Mutations in a minibinder against a Bacillaceae winged helix-turn-helix transcriptional regulator

Target sequence: MLKVQRIKQFNRFYVRKMGLISMYSKESPFTATEAMVLFEINRIDTCTASYLAKYFHLDKGYISRILNSFENKNIIIRVSSEVDRRIKYLKITSKGEEELRDLANRASLSVQKMIEHLDKKDIKISLKSMEKIEQILGK

Starting binder sequence: SNETLADRVIDTAMGFEDPAEAASFLMQFIYAYEKKGAENASEDEKEGFEMAEKLLFMVLPYRMAQAQ

Backbone model:
């Protein structure tokens, strides 16, 4: 029990410490939910609104509102299937791809900023500790 | 118990084996909060929502890095 509580306390500490990362995400043009939806549209080839609602276990109306917003901003387009015109595929645009890249760059910058005030010795110790934890828990 | 809602959100999200399930949980939690409205939420609930957003944004960089 004490070992479990110590691990939970570390998880809570680490997530809160990583909150500096989310500060730069707050300047993002997307909510966290929107970013997850856009990433999934980019990840799979035959993305539909129904797929997204199922995959994330979210209300179809909520998904629809997010997709309408993306379409209005030219982040995605909807394309009818040539085989079955009732099927509307979601395709990311060049603007949408650029927005995803900007999010990835912001995430990397946030990590860099979190460690920039630490000396090289402390960073090395931290990375080694993380590697050891991965080895022990990674089975 | 001294646990906040944010603490419970962290513990719950960290308990999923599949990151997609954790993401789904966090997205559903955020949606429920948005339906309630911030003006109807306690300070503890607001902190839980903020934590859920932070956690969801933490998952994104990992997924993008794996995709490359």
């Amino acid at each position: 029990m004490l070992k479990v509580q110590r691990i939970k306390q570390f998880n809570r500490f680490y997530v809160r410490k990583m909150g500096l990362i989310s500060m730069y995400s707050k300047e993002s043009p997307f909510t966290a939910t929107e970013a997850m939806v856009l990433f999934e549209i980019n990840r799979i080839d035959t993305c539909t609104a129904s797929y997204l609602a199922k995959y994330f276990h979210l209300d179809k109306g909520y998904i629809s509102r997010i997709l309408n917003s993306f379409e209005n901003k030219n982040i995605i387009i909807r394309v009818s299937s040539e085989v079955d015109r009732r099927i509307k595929y979601l395709k990311i645009t060049s603007k949408g791809e650029e927005e995803l890249r900007d999010l990835a760059n912001r995430a990397s910058l946030s990590v860099q900023k979190m460690i920039e005030h630490l000396d090289k010795k402390d960073i090395k110790i931290s990375l080694k500790s993380m590697e050891k934890i991965e080895q022990i828990l990674g089975k | 118990s001294n646990e906040t809602l944010a603490d419970r959100v962290i513990d719950t999200a960290m308990g999923f084996e599949d990151p997609a399930e954790a993401a789904s949980f966090l997205m559903q939690f955020i949606y429920a909060y948005e339906k309630k409205g911030a003006e109807n939420a306690s300070e503890d609930e607001k902190e839980g929502f903020e934590m859920a957003e932070k956690l969801l944004f933490m998952v994104l960089p990992y997924r993008m890095a794996q995709a490359q």

All structures and effects reported here were computed from a structural model and, though plausible, have not been verified by experiment.

Trial 1. D7F/D11Y/M27L was made in the starting binder, the first parent. In helix 1, Asp7 had formed salt bridges with target Arg12 and Arg16, and Asp11 with Arg12; in helix 2, Met27 had rested against target Thr33, Met36, Phe56 and Leu58. Predicted binding was much weaker, and the parent was kept. No reliable pose emerged, possibly because the aromatic rings could not replace the charge pairing with the arginines.

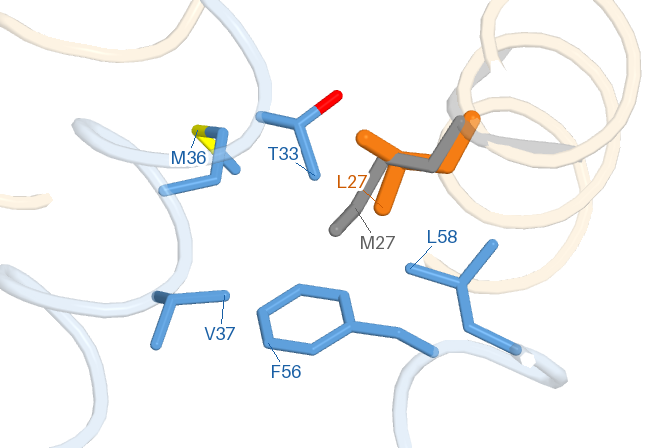
M27L beside target Thr33, Met36, Phe56 and Leu58, with the old side chain gray, the new one orange and target residues blue. Only one of the repeated predictions is pictured each time, with dashes for its possible hydrogen bonds; the text counts only contacts that most of the models share.

Trial 2. A20L/E53Q/A67L altered Ala20 in helix 2 and Glu53 in helix 3, which grazed target Tyr55 and Ala32 respectively, and Ala67, which met target Phe39 near the binder's C-terminus. Predicted binding was essentially unchanged, so the parent stayed. Leu20 lay against target Tyr55 and Phe56, Gln53 hydrogen-bonded to the Ala32 backbone, and Leu67 reached Phe39 and Arg43. These additions may have been too peripheral to matter.

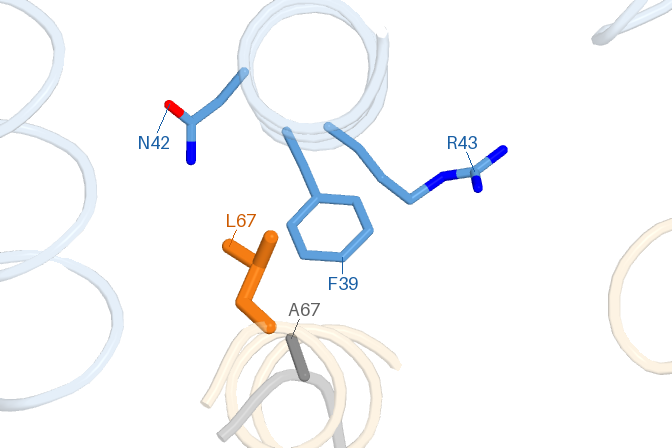
A67L with target Phe39, Asn42 and Arg43.

Trial 3. M14Q/L56Q/R63Y replaced Met14, which touched target Asn11, and the helix 3 residues Leu56, against target Ala32 and Met36, and Arg63, against target Met36 and Phe39 and paired with Glu40. The variant had weaker predicted binding and was dropped. The glutamines kept their predecessors' neighbors, and Tyr63 hydrogen-bonded to target Glu40 and Tyr55. One plausible cost was placing the polar amide of Gln56 on a nonpolar patch.

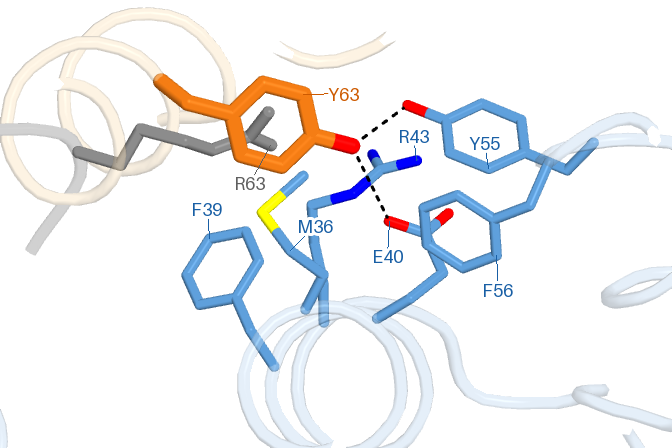
R63Y with target Met36, Phe39, Glu40 and Tyr55.

Trial 4. E53D/L56W/L60A fell entirely within helix 3, where Glu53 had skimmed target Ala32, Leu56 had covered Ala32 and Met36, and Leu60 had covered Ala35 and Met36. Predicted binding became much weaker, and the parent was retained. The complex could not be modelled with confidence. Tryptophan may have crowded this stretch of target helix while alanine left it underfilled.

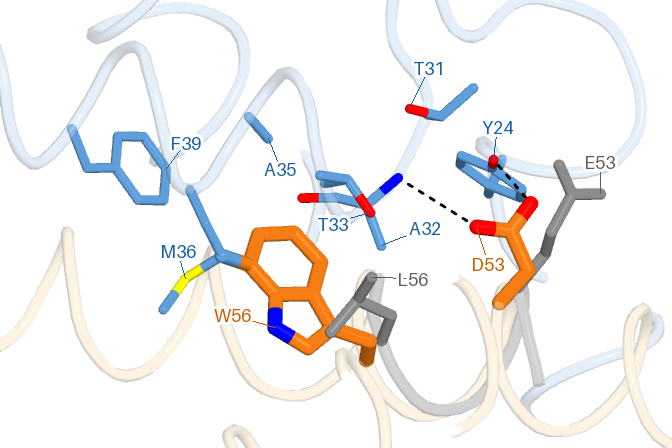
L56W and E53D near target Ala32, Thr33 and Met36.

Trial 5. S24M/L60V/P61F changed Ser24 in helix 2, which hydrogen-bonded to the backbone of target Phe56, along with Leu60, on target Ala35 and Met36, and Pro61, on target Ala107. Predicted binding was much stronger, and this variant became the parent. Met24 exchanged the hydrogen bond for contact with target Tyr55, Val60 kept the same partners, and Phe61 reached target Tyr24, Leu103, Ala104 and Ala107. Removing a proline, which interrupts backbone hydrogen bonding, may have steadied helix 3, although the mutations were not tested separately.

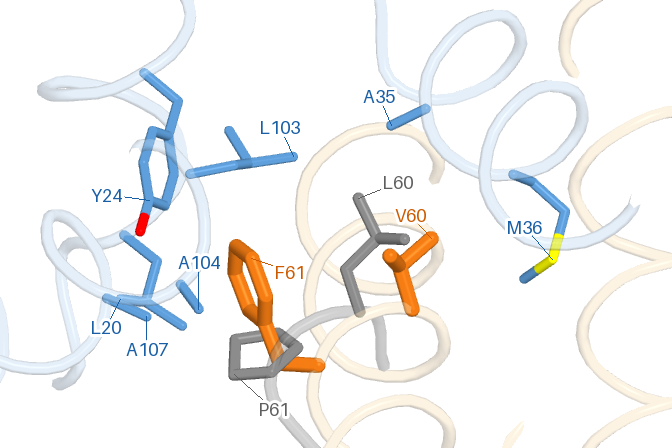
L60V and P61F with target Tyr24, Ala35, Met36, Leu103 and Ala107.

Trial 6. A20I/L56D/F57H affected Ala20, at the edge of target Tyr55, Leu56, on the target's Ala32 and Met36 patch, and Phe57, which lay among target Ile21, Tyr24, Thr31, Ala32 and Ala35. With much weaker predicted binding, the variant was discarded. It gave no dependable pose. Burying a carboxylate and a polar imidazole against this largely hydrophobic surface was probably costly.

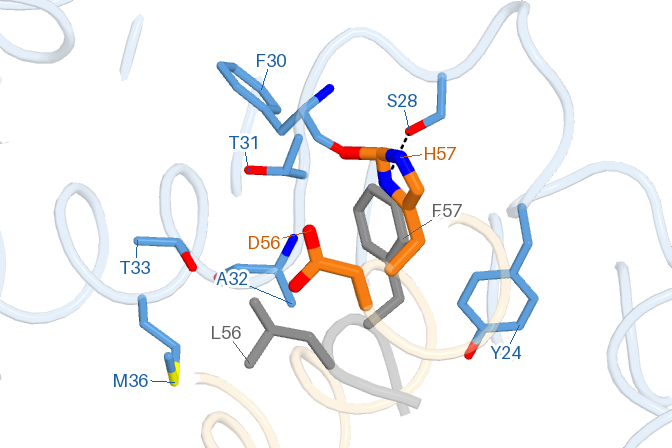
F57H and L56D near target Tyr24, Thr31, Ala32 and Met36.

Trial 7. E3K/M51Y/R63F replaced Glu3, in the N-terminal loop and paired with target Arg12, Met51, in helix 3 against target Val15, and Arg63, on target Phe39 near the like-charged Arg43. Predicted binding stayed about the same, and the parent remained. Lys3 sat near the positive target Lys8 and Arg12, Tyr51 leaned on Arg16, and Phe63 met Met36 and Phe39. The Glu3 salt bridge appeared dispensable, unless gains elsewhere masked its loss.

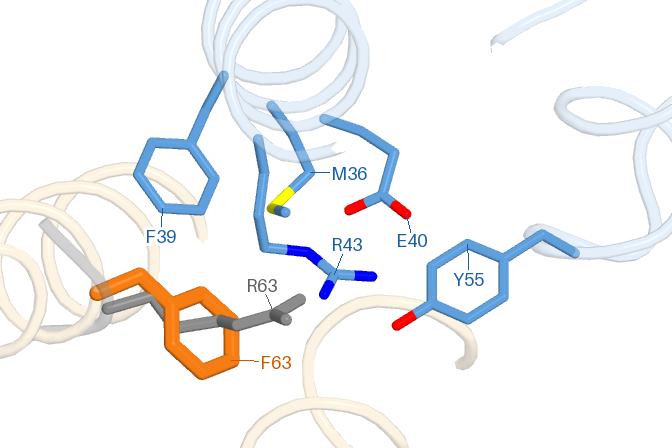
R63F with target Met36, Phe39, Glu40 and Arg43.

Trial 8. M24S/Q28R/V60L restored the starting residues at positions 24 and 60 and changed Gln28 in helix 2. Met24 had touched target Tyr55, Gln28 had hydrogen-bonded to the Phe56 backbone, and Val60 had met Ala35 and Met36. The result was stronger predicted binding and a new parent. Ser24 hydrogen-bonded to the target's Phe56 backbone and His57, Arg28 lay along His57, and Leu60 extended to Phe39. Closer polar matching in helix 2 or fuller packing by leucine could explain the gain.

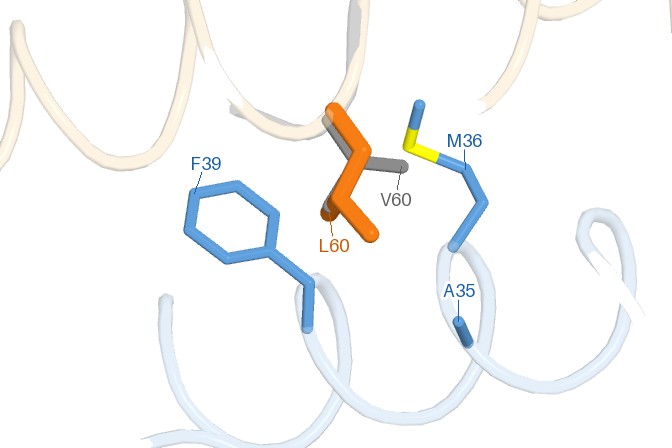
V60L with target Ala35, Met36 and Phe39.

Trial 9. L56H/R63E/M64W altered helix 3. Leu56 had contacted target Ala32, Thr33 and Met36; Arg63 had engaged target Met36, Phe39, Glu40 and Tyr55; and Met64 had lain against target Phe39, Leu100 and Ala104. Predicted binding was much weaker, leaving the parent in place. His56 retained only target Met36, Glu63 merely brushed Arg43, and Trp64 added Arg101, while binder Ser24 lost its hold on target Phe56. Reduced nonpolar coverage and an acid placed near target Glu40 may both have contributed.

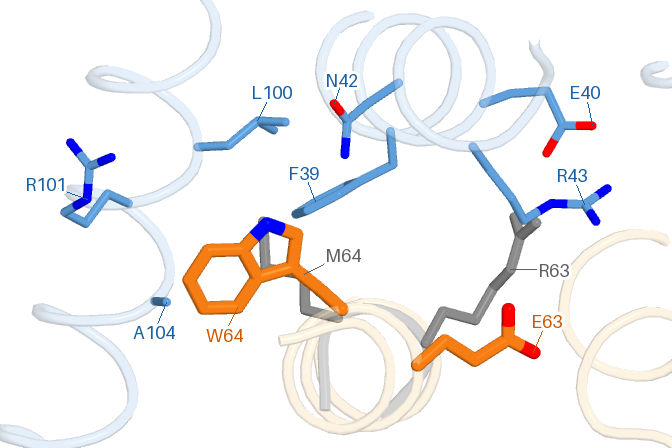
M64W and R63E with target Phe39, Glu40, Arg43, Leu100 and Arg101.

Trial 10. R28E/K54N/L56A replaced Arg28, beside target His57, Lys54, in helix 3 against target Gly19, and Leu56, over target Ala32, Thr33 and Met36. The parent was kept because predicted binding became much weaker. Glu28 still touched target His57 and Asn54 moved to Ser22, but Ala56 scarcely reached Ala32 and Met36. A gap left by the missing leucine was a likely cause, though the charge reversal at position 28 could also have counted.

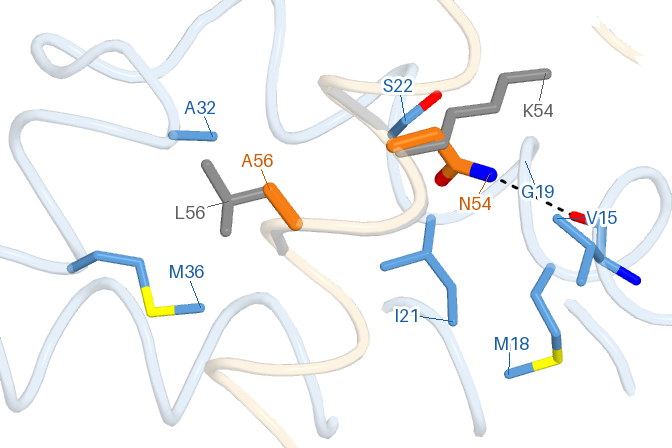
K54N and L56A with target Gly19, Ser22, Ala32 and Met36.

Trial 11. I10L/A23P/L55Y changed a residue in each helix: Ile10, on target Arg12 and Val15, Ala23, on target Met36, and Leu55, on target Val15. Predicted binding was weaker, and the variant was set aside. The new residues kept the same partners, so their contacts did not explain the result, although binder Arg63 lost its salt bridge to target Glu40. Proline may have strained helix 2, or tyrosine may have fitted Val15 poorly.

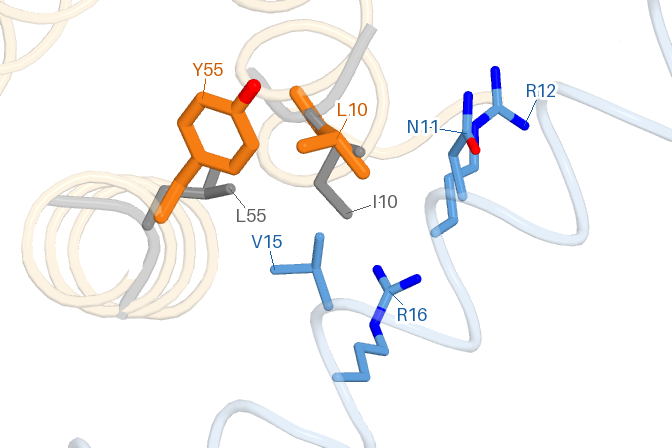
I10L and L55Y with target Arg12, Val15 and Arg16.

Trial 12. D11V/L55K/L60Q removed Asp11, paired with target Arg12, Leu55, against target Val15, and Leu60, against target Ala35, Met36 and Phe39. Much weaker predicted binding followed, and the parent stood. Val11 made no lasting contact, Lys55 stayed on target Val15, and Gln60 no longer reached Phe39. The salt bridges from binder Glu3 to target Arg12 and from Asp7 to Arg16 also disappeared. The variant seemed to sacrifice both charge pairing and hydrophobic burial.

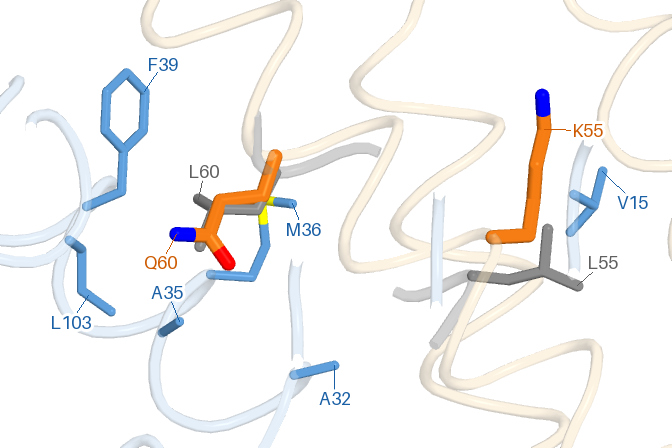
L60Q and L55K with target Val15, Ala35, Met36 and Phe39.

Trial 13. D7N/I10M/M64F substituted Asp7, paired with target Arg12 and Arg16, Ile10, on target Arg12 and Val15, and Met64, on target Phe39, Leu100 and Ala104. Predicted binding turned out weaker, and the mutations were not carried forward. Asn7 hydrogen-bonded to target Arg16, Met10 kept the same neighbors, and Phe64 added Leu103; binder Asp11 also paired with target Lys8. Neutralizing position 7 may have outweighed these gains, since an amide attracts arginine less than a carboxylate does.

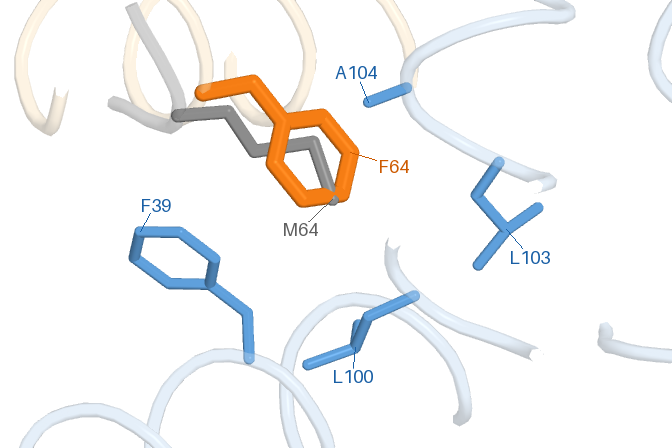
M64F with target Phe39, Leu100, Leu103 and Ala104.

Trial 14. K54A/F61A/R63M changed Lys54, on target Gly19, Phe61, on target Ala107, and Arg63, which combined packing on target Met36 and Phe39 with polar bonds to Glu40 and Tyr55. Predicted binding was little different, and the parent was retained. Ala54 still met target Gly19, Ala61 only grazed Ala107, and Met63 kept the packing without the polar bonds. Neither the ring at position 61 nor the charge at 63 seemed essential, consistent with proline removal having helped in trial 5.

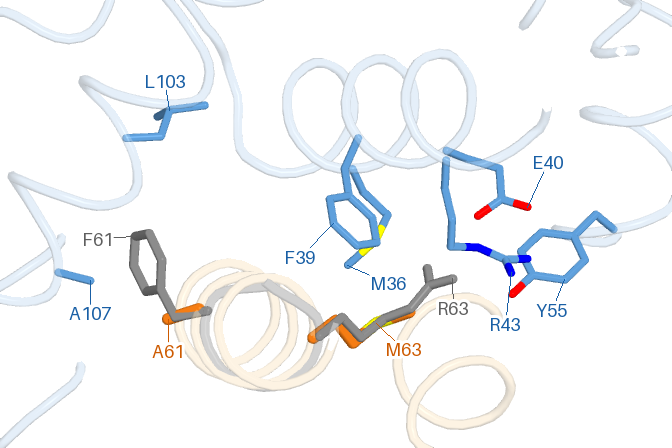
R63M and F61A with target Met36, Phe39, Glu40 and Ala107.

Trial 15. D11W/S24W/M27W put tryptophan in place of Asp11, paired with target Arg12, Ser24, hydrogen-bonded to target Phe56 and His57, and Met27, against target Met36, Phe56 and Leu58. The variant showed much weaker predicted binding and was dropped. Trp11 lay on target Lys8 and Arg12, Trp24 spanned target Tyr55 to His57, and Trp27 added Ala32 and Thr33. However, the polar bonds of positions 11 and 24 were gone, and binder Glu3, Arg28 and Tyr31 lost contacts, suggesting that the bulky rings disturbed the fit.

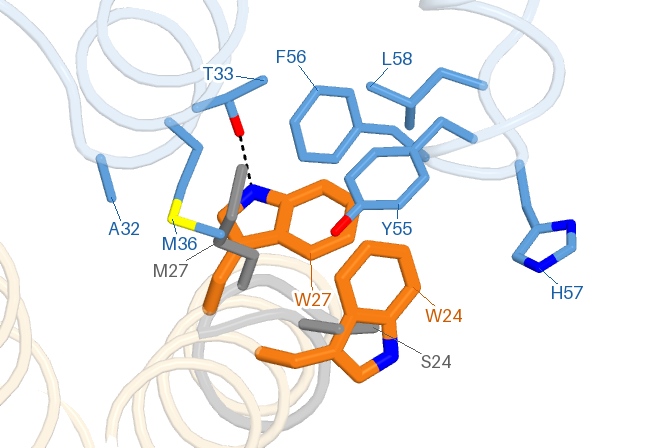
M27W and S24W with target Thr33, Met36, Tyr55, Phe56 and His57.

Trial 16. E34L/L55Y/F57L replaced Glu34 in helix 2, hydrogen-bonded to target Tyr62, Leu55, on target Val15, and Phe57, on target Tyr24 and Ala32. Predicted binding was much weaker, so the parent stayed. The binder shifted on the target: Leu34 had no stable contact, Tyr55 remained on target Val15, Leu57 kept only Ala32, and Asp7 lost its salt bridge to Arg12. Losing a hydrogen bond and the aromatic contact at position 57 may have loosened the pose.

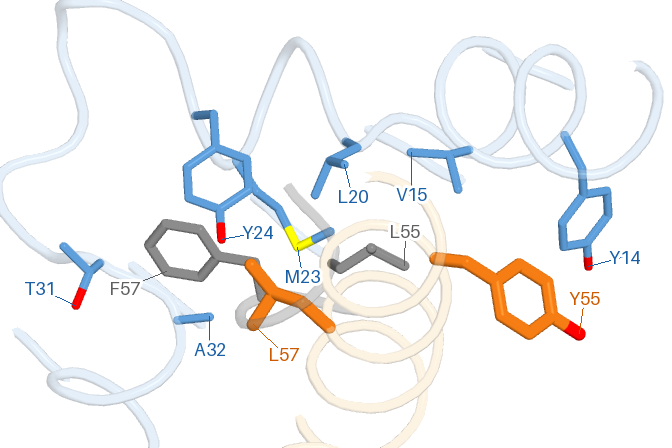
F57L and L55Y with target Val15, Tyr24 and Ala32.

The best design came from trial 8 and differed from the start only by Q28R/P61F. Its interface was modelled with confidence, and its predicted binding was much stronger than that of the starting binder.

Final binder sequence: SNETLADRVIDTAMGFEDPAEAASFLMRFIYAYEKKGAENASEDEKEGFEMAEKLLFMVLFYRMAQAQ

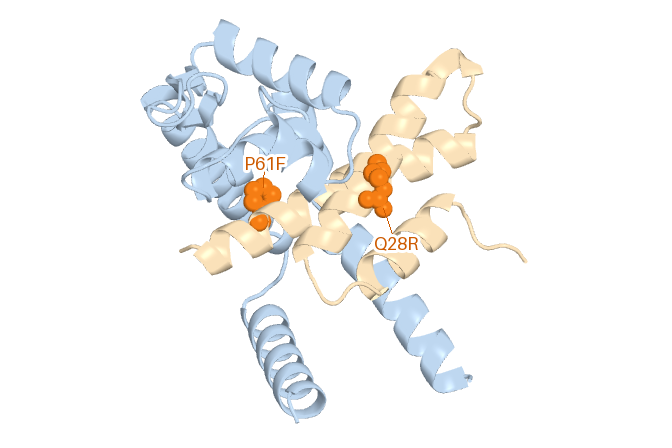
The final complex, with the target pale blue, the binder pale orange and the side chains that differ from the start as orange spheres.

Because mutations were always combined, preferences at single positions remained inferences. The predictions favored a hydrophobic face on binder helix 3: Leu56 and Leu60 over target Ala32, Ala35 and Met36, Phe57 against target Tyr24, Leu55 on Val15, and Met64 by Phe39 and Leu100. Every variant that replaced Leu56, whether with a smaller, larger or polar residue, had weaker predicted binding. Position 61 appeared to need a helix-compatible residue such as phenylalanine or alanine, and position 63 accepted arginine, methionine or phenylalanine against target Phe39.

Around that face, the predictions favored aspartates at binder positions 7 and 11, opposite target Arg12 and Arg16. In helix 2 they favored Met27 against target Met36 and Leu58, with Ser24 and Arg28 at target Phe56 and His57, and Glu34 at Tyr62. They disfavored polar residues on the hydrophobic face, loss of the helix 1 acids, prolines within the helices, and tryptophans that added contacts at the expense of the existing fit.